User: The target is acyl carrier protein from Gammaproteobacteria: MPDYQTCVDYILRVLESHNRGTRPLGEATDLVADIGLSSLQVMELIEKLEDHFDISIPLNILPDITTIGDLAARLRDLDG

The starting antibody Fv, numbered sequentially along each chain, is: VH: QVQLQQSGADLVRPGASVKLSCTASGFNLIGNIIHWVKQRPEQGLEWIGRIDPDEGKTKYAPKFQDKATLTADTSSNTAYLQLSSLTSEDTAVYYCGRNAFLGSWGQGTTLTVSS VL: DIVMTQSQKLMSTSVGDRVSITCKASQIINIYLAWYQQKPGQSPKPLIYLASNRFTGVPDRFTGSGSGTDFTLTINNVQSDDLADYFCLQGLNRQLTFGAGTKLELK

Structure prediction before any mutation:
Amino acid sequence: MPDYQTCVDYILRVLESHNRGTRPLGEATDLVADIGLSSLQVMELIEKLEDHFDISIPLNILPDITTIGDLAARLRDLDG
Amino acid sequence: QVQLQQSGADLVRPGASVKLSCTASGFNLIGNIIHWVKQRPEQGLEWIGRIDPDEGKTKYAPKFQDKATLTADTSSNTAYLQLSSLTSEDTAVYYCGRNAFLGSWGQGTTLTVSS
Amino acid sequence: DIVMTQSQKLMSTSVGDRVSITCKASQIINIYLAWYQQKPGQSPKPLIYLASNRFTGVPDRFTGSGSGTDFTLTINNVQSDDLADYFCLQGLNRQLTFGAGTKLELK
Repeated sequence: MPDYQTCVDYILRVLESHNRGTRPLGEATDLVADIGLSSLQVMELIEKLEDHFDISIPLNILPDITTIGDLAARLRDLDG
Repeated sequence: QVQLQQSGADLVRPGASVKLSCTASGFNLIGNIIHWVKQRPEQGLEWIGRIDPDEGKTKYAPKFQDKATLTADTSSNTAYLQLSSLTSEDTAVYYCGRNAFLGSWGQGTTLTVSS
Repeated sequence: DIVMTQSQKLMSTSVGDRVSITCKASQIINIYLAWYQQKPGQSPKPLIYLASNRFTGVPDRFTGSGSGTDFTLTINNVQSDDLADYFCLQGLNRQLTFGAGTKLELK
């Protein structure tokens, strides 16, 4: 069962391929505005997280998620 | 140039095993999920299963549970589909695809099982 | 298993027409639906993901709509290059099933 920091660390590792080396990634980083993920890429990230943590992420929480930290917090809350 | 390059066509005998490959270029398998799909003209498209290359974690469609084994080698950026105890029903084109919405497809591998 | 039904196996059309291809799920799949185009001897070409979003490079004359169980791919201003098989994919829980396809041909 993932805690908040474990979720943050894994999300950061998955997102490294989208970081062009121009800015550091952190829990305050905006998935769309800062990293530039498309809607497809956000859903691909969701799939990766669902498989890694063996969970299901409902679509209705996605509008509330802006940053890496937002996503990590919601992942932890789904587990607990 | 993001591509999934699959191994070439293969002709095998019934009862044998075969290992089909799917190599990613332009991206890392790590960070992605690879799905495998079987296509036959009269039976259409069938999902075989998926693999998460990070941990080798797999999920199979029930009908392929005893037929297929999915593996990945992250050092060669290659995913594999092994099919065992081949019969004529395994004659098909096999595709690998990137992530669940299959936004990238390999070119397909034609497998022919013939005595 | 979630069964995806494309009730129209073959549709005849003319260049310039508007065509609607349907796909129905046996249970609610929300918007976990994608559409693909396939020509003989080729791998499927992605068109639409999450019911209504076009993949990069797909012309805007291709539109997807629907949610729940009933989905539609609409092709406006059909061109000869659009003559192909079209099939849907559902991806709920990342366990995929496919429609049997609809062949679009010139009248």

Every structure and effect on binding here is a computed prediction, presumably a reasonable guess, and none is a measurement.

What happens with VH p.Phe101Ile and VL p.Tyr49Leu together?

Expert: This variant is predicted to weaken binding greatly, so the starting design remains the reference. There, VL Tyr49, a framework residue, rests against target Ser39 and Leu40 and hydrogen-bonds to the Leu40 backbone, while VH Phe101 in CDR-H3 grazes target Leu40 and Met43. The variant cannot be placed reliably on the target, so its contacts are unknown, and neither substitution can be blamed alone.

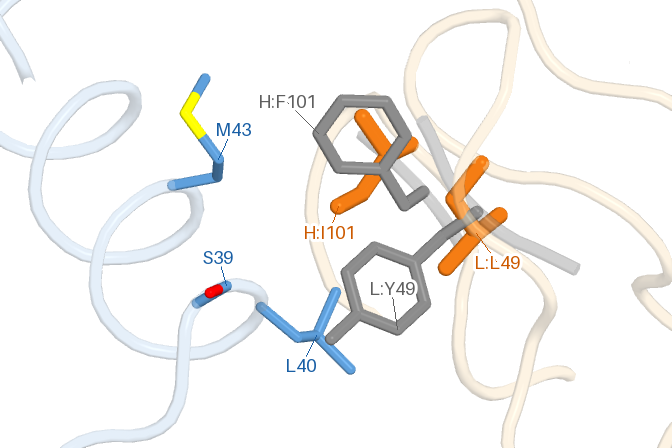
VL p.Tyr49Leu and VH p.Phe101Ile, with old side chains in gray, new ones in orange, and target Ser39, Leu40 and Met43 in blue. Throughout, dashed lines are the polar contacts of just the one model drawn; the discussion ignores those that don't recur across predictions.

User: What about VH p.Glu55His?

Expert: It is predicted to impair binding severely. VH Glu55 in CDR-H2 hydrogen-bonds to target His52. Histidine keeps that bond and also leans against His52, while the backbone of VH Ile30 gains a hydrogen bond to target Lys48. These contacts do not explain the loss, though the missing negative charge may matter.

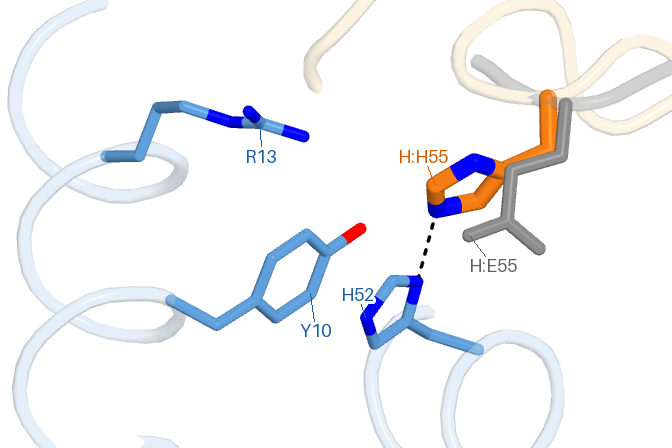
VH p.Glu55His with target Tyr10, Arg13 and His52.

User: And VL p.Phe55Trp?

Expert: Binding is predicted to weaken sharply. VL Phe55 in CDR-L2 lies against target Leu40, but with tryptophan no dependable arrangement of the complex emerges. The larger ring may not fit this hydrophobic contact.

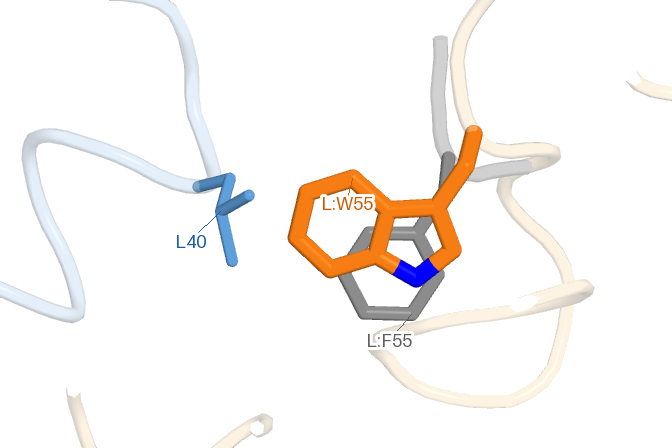
VL p.Phe55Trp beside target Leu40.

User: How does VH p.Arg50Asn fare with VH p.Phe101Leu?

Expert: The pair is predicted to impair binding greatly. VH Arg50 in CDR-H2 forms a salt bridge with target Asp51, which neutral asparagine cannot do, and VH Phe101 lightly brushes target Leu40 and Met43. The new complex is too uncertain to read contacts from. Losing the charge is a plausible cause, but the substitutions cannot be separated.

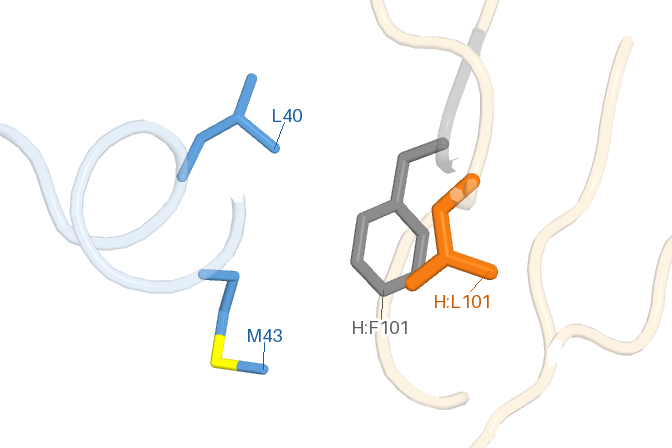
VH p.Phe101Leu with target Leu40 and Met43.

User: What does VH p.Asp52Met do?

Expert: It is predicted to weaken binding. VH Asp52 in CDR-H2 sits against target Lys48 and forms a salt bridge with it. Methionine touches target Lys48, Asp51 and His52, and VH Glu55 settles against His52, but the salt bridge is gone. Broader contact apparently does not make up for the charge pairing.

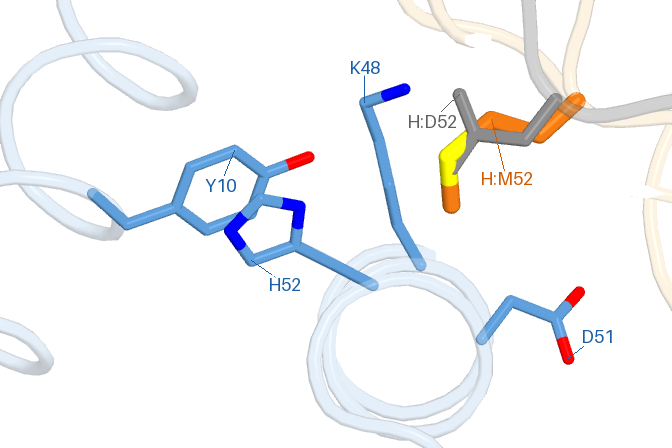
VH p.Asp52Met among target Tyr10, Lys48, Asp51 and His52.

User: What about VH p.Ile33His with VH p.Lys57Arg?

Expert: Predicted binding is about the same, and the starting design is still the reference. VH Ile33 in CDR-H1 lies across target Glu47, Lys48 and Asp51; histidine does too, adding hydrogen bonds to Glu47 and Asp51. In CDR-H2, VH Lys57 hydrogen-bonds to the backbone of target Asp51 and His52, whereas arginine forms a salt bridge with Asp51. VL Arg94 loses its own bridge to that aspartate, so gains and losses may cancel.

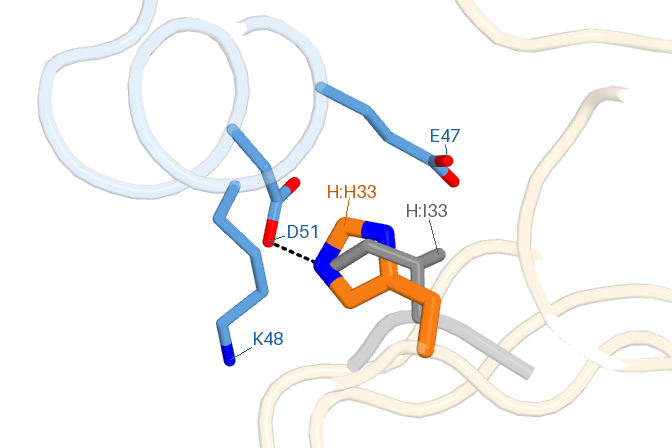
VH p.Ile33His with target Glu47, Lys48 and Asp51.

User: And VH p.Ala100Arg?

Expert: This substitution is predicted to strengthen binding, and the variant becomes the reference. VH Ala100 in CDR-H3 touches target Glu47 and hydrogen-bonds to it through its own backbone. Arginine preserves that and reaches target Glu50 to form a salt bridge. Elsewhere, the VH Gly31 backbone gains a hydrogen bond to target His18, and VL Tyr32 meets target Met43. The likely benefit is a positive charge that complements this acidic helix without disturbing the backbone bond.

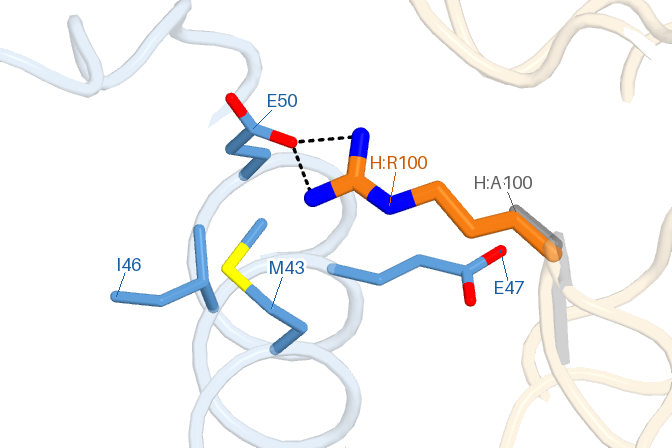
VH p.Ala100Arg with target Met43, Ile46, Glu47 and Glu50.

User: On that reference, what does VH p.Gly31Arg do?

Expert: It is predicted to impair binding. The backbone bond from VH Gly31 in CDR-H1 to target His18 disappears. Arginine instead touches target Val14, forms a salt bridge with Glu16 and hydrogen-bonds to the Arg13 backbone. It also brings its positive charge close to that of target Arg13, and the repulsion may outweigh the new contacts.

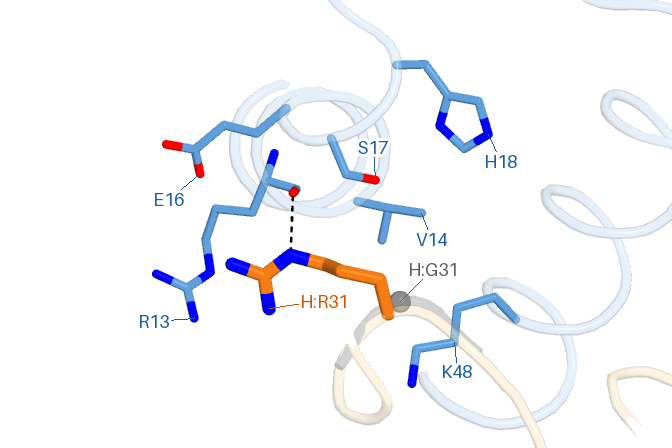
VH p.Gly31Arg near target Arg13, Val14, Glu16 and His18.

User: What about VH p.Ile33His by itself?

Expert: Alone, it is predicted to weaken binding. Like isoleucine, histidine covers target Glu47, Lys48 and Asp51, and it adds a hydrogen bond to Asp51. VH Phe101 gains contact with target Met43, while VL Arg94 leaves target Glu47 and gains a salt bridge to target Asp54. Burying a polar ring may cost more than its hydrogen bond returns. The earlier neutral result involved both a partner substitution and a different reference, either of which could have masked that cost.

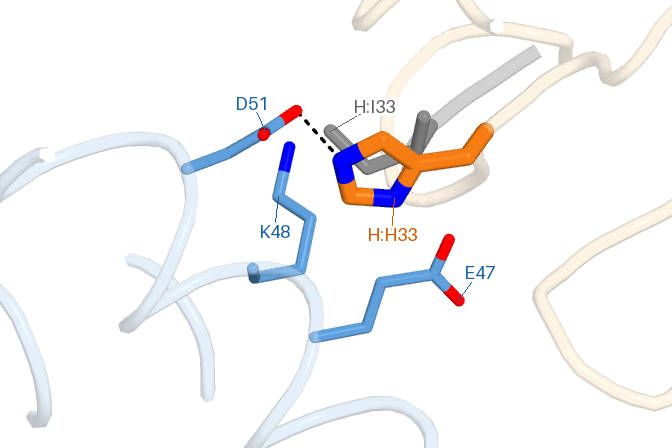
VH p.Ile33His beside target Glu47, Lys48 and Asp51.

User: How does VH p.Asn99Arg fare?

Expert: A large weakening of binding is predicted. VH Asn99 in CDR-H3 rests against target Glu44, and arginine adds a salt bridge to that contact. VL Arg94 also gains bonds to target Asp54 and the Glu50 backbone. However, VL Ile31, Tyr49 and Phe55 lose their packing against target Leu59, Ser39 and Leu40, respectively. The long side chain may shift the target away from VL.

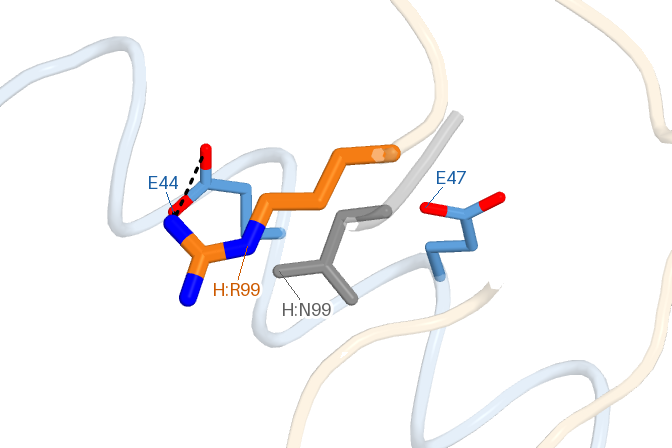
VH p.Asn99Arg with target Glu44 and Glu47.

User: What happens with VH p.Asn32Val and VH p.Asn99Ser?

Expert: Together they are predicted to improve binding, and both join VH Arg100 in the reference. VH Asn32 in CDR-H1 only skims target His18 and Lys48, and valine is similarly marginal against Glu44 and Lys48. Serine keeps asparagine's contact with target Glu44, and VH Arg98 gains a salt bridge to that glutamate. Contacts are lost from VH Gly31, VH Phe101 and VL Asn30 to target His18, Leu40 and Leu59, respectively. The new bridge may account for the gain, but neither substitution can be credited alone.

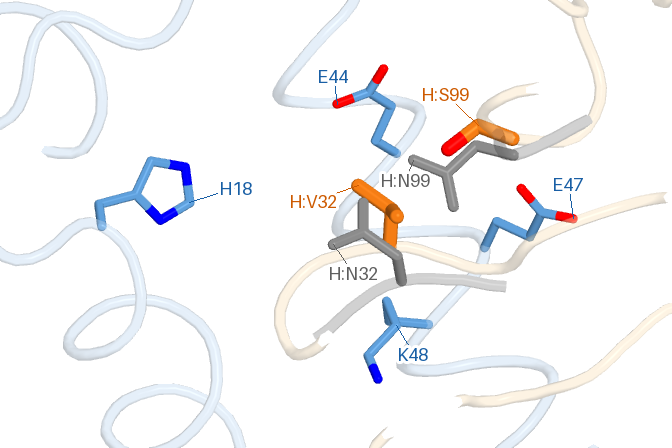
VH p.Asn99Ser and VH p.Asn32Val with target His18, Glu44, Glu47 and Lys48.

User: And VH p.Gly31Gln?

Expert: It is predicted to leave binding essentially unchanged and is not carried forward. VH Gly31 now makes only glancing contact with target Val14, Ser17 and Lys48. Glutamine hydrogen-bonds to the target Ser17 backbone and lies against His18, while VH Val32 closes on target Glu44. Since glutamine fits here, arginine's earlier penalty may reflect charge more than size.

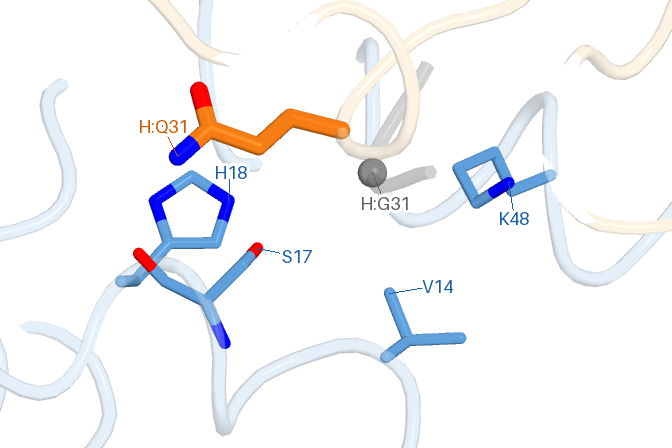
VH p.Gly31Gln near target Val14, Ser17, His18 and Lys48.

User: What does VH p.Ser99Gly do?

Expert: No clear change in binding is predicted, so serine stays. Glycine gives up the contact with target Glu44 and just reaches Glu47, while VH Asp52 and Phe101 gain packing against target Lys48 and Leu40, respectively. The serine hydroxyl therefore seems dispensable.

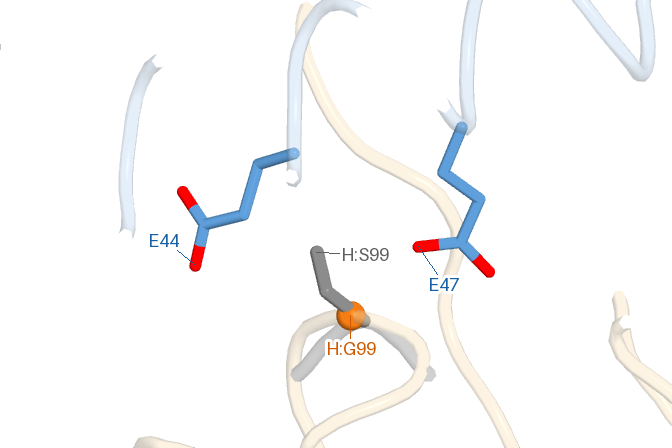
VH p.Ser99Gly with target Glu44 and Glu47.

User: What about VL p.Leu50Tyr?

Expert: This variant is predicted to impair binding. VL Leu50 in CDR-L2 sits against target Met43; tyrosine keeps that contact and extends to target Leu59. The contacts offer no clear explanation, although a rigid ring with a hydroxyl may suit this nonpolar patch less well.

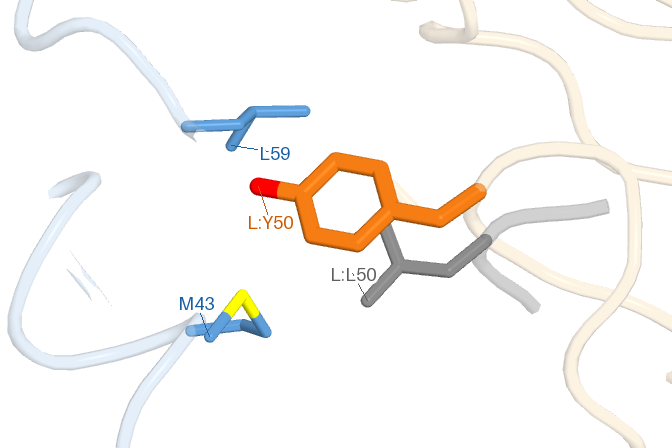
VL p.Leu50Tyr with target Met43 and Leu59.

User: How does VH p.Ser99Arg fare?

Expert: It is predicted to weaken binding greatly. Where serine simply touches target Glu44, arginine adds a salt bridge and reaches target Leu40. VH Val32 also meets Glu44, but VH Ile30 loses its backbone hydrogen bond to target Lys48. On both references, arginine here gains a bridge while contacts elsewhere are lost, suggesting that it is too bulky for the site.

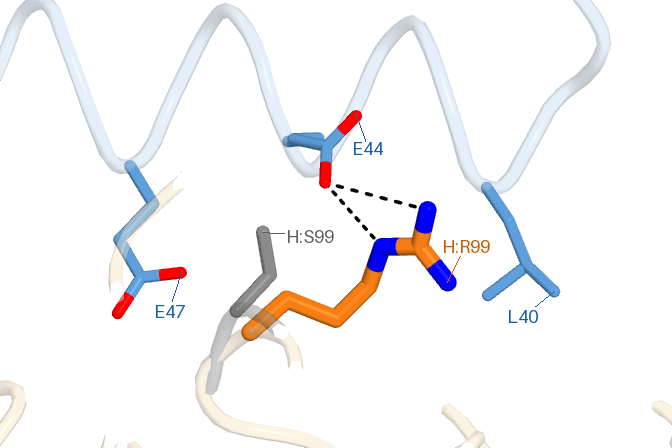
VH p.Ser99Arg with target Leu40, Glu44 and Glu47.

User: And VH p.Asp52Tyr?

Expert: Severely impaired binding is predicted. VH Asp52 forms a salt bridge with target Lys48, despite lying near the like charge of target Asp51. Tyrosine merely rests against Lys48 and hydrogen-bonds to target Tyr10. VH Gly31, Lys57 and Ser99 gain hydrogen bonds to the target, while VH Ile30 loses its own. As with methionine, removing the salt bridge is the likely cost, perhaps compounded here by bulk.

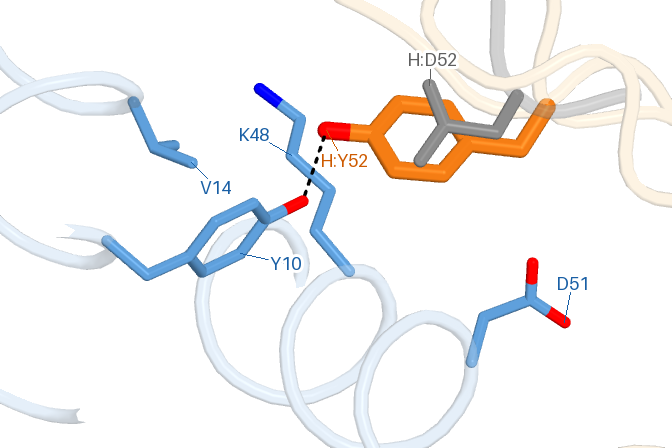
VH p.Asp52Tyr among target Tyr10, Val14, Lys48 and Asp51.

User: What happens with VH p.Asp54Thr and VL p.Tyr49Leu?

Expert: The combination is predicted to weaken binding. VH Asp54 in CDR-H2 has a salt bridge with target Arg13, which threonine exchanges for a hydrogen bond to target Lys48. Leucine at VL 49 still touches target Leu40 but lacks tyrosine's hydrogen bond to its backbone. Packing is also lost between VH Glu55 and target His52, and between VL Phe55 and target Leu40. Both variants containing VL p.Tyr49Leu lose ground, but neither isolates it.

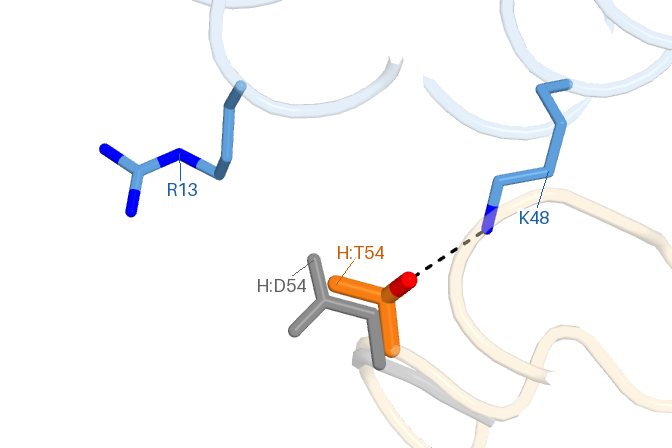
VH p.Asp54Thr with target Arg13 and Lys48.

User: What does VL p.Arg94Asn do?

Expert: Binding is predicted to stay about level, and the reference keeps arginine. VL Arg94 in CDR-L3 lies along target Glu47, Glu50 and Asp51, with a salt bridge to Glu50. Asparagine retains only the Glu47 contact. The loss may matter little because VH Arg100 also pairs with target Glu50.

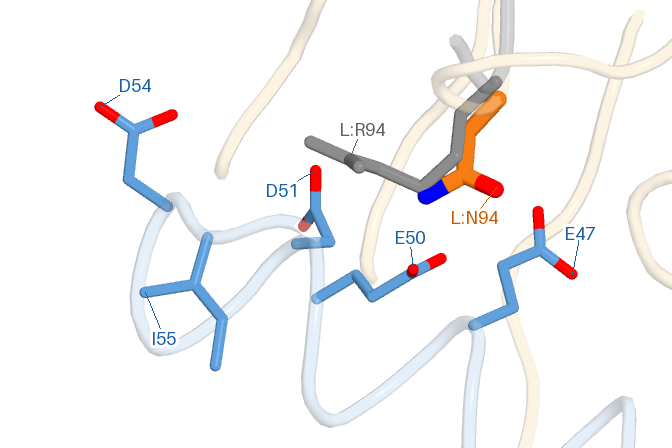
VL p.Arg94Asn with target Glu47, Glu50, Asp51, Asp54 and Ile55.

User: Which design comes out best, and what does this target want from a binder?

Expert: The best carries VH p.Asn32Val, VH p.Asn99Ser and VH p.Ala100Arg. Together they are predicted to strengthen binding greatly over the start, with a confidently modelled interface. Its sequence is: VH: QVQLQQSGADLVRPGASVKLSCTASGFNLIGVIIHWVKQRPEQGLEWIGRIDPDEGKTKYAPKFQDKATLTADTSSNTAYLQLSSLTSEDTAVYYCGRSRFLGSWGQGTTLTVSS VL: DIVMTQSQKLMSTSVGDRVSITCKASQIINIYLAWYQQKPGQSPKPLIYLASNRFTGVPDRFTGSGSGTDFTLTINNVQSDDLADYFCLQGLNRQLTFGAGTKLELK

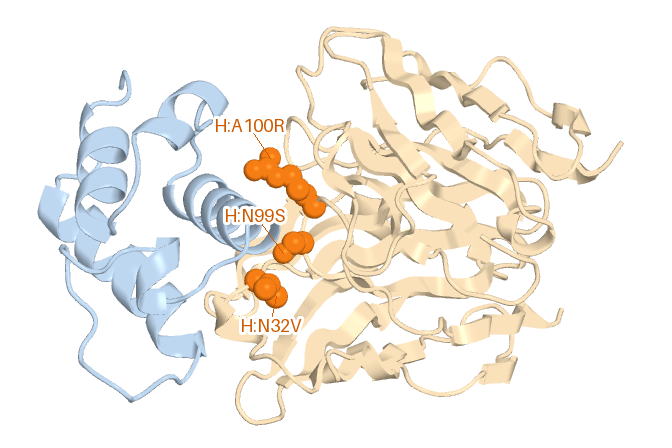
The whole final complex, with the target in pale blue, the binder in pale orange and the side chains that differ from the start as orange spheres.

The predictions favor well-placed positive charges along the target's acidic helix: VH Arg100 at Glu50, VH Arg98 at Glu44 and VH Arg50 at Asp51, though only Arg100 is supported by a single substitution. Target Glu47 takes hydrogen bonds from VH His35 and the VH 100 backbone, with nonpolar VH Ile33 alongside. Acidic side chains are favored at VH Asp52, facing target Lys48, at VH Glu55, facing target Tyr10 and His52, and less certainly at VH Asp54, facing target Arg13. VH 99 does best with a small residue such as serine or glycine.

The target's hydrophobic Leu40, Met43 and Leu59 are covered by VL Ile31, Tyr32, Tyr49, Leu50 and Phe55, along with VH Phe101. The predictions favor keeping these aliphatic and aromatic side chains, whereas VH 31 tolerates glutamine and VL 94 tolerates asparagine.

They disfavor larger aromatics at VL 50 and 55, arginine at VH 31 or 99, histidine at VH 55 or on its own at VH 33, and replacing VH Asp52 with a bulky neutral residue. An added salt bridge appears to help only where its side chain fits the surrounding space and charge.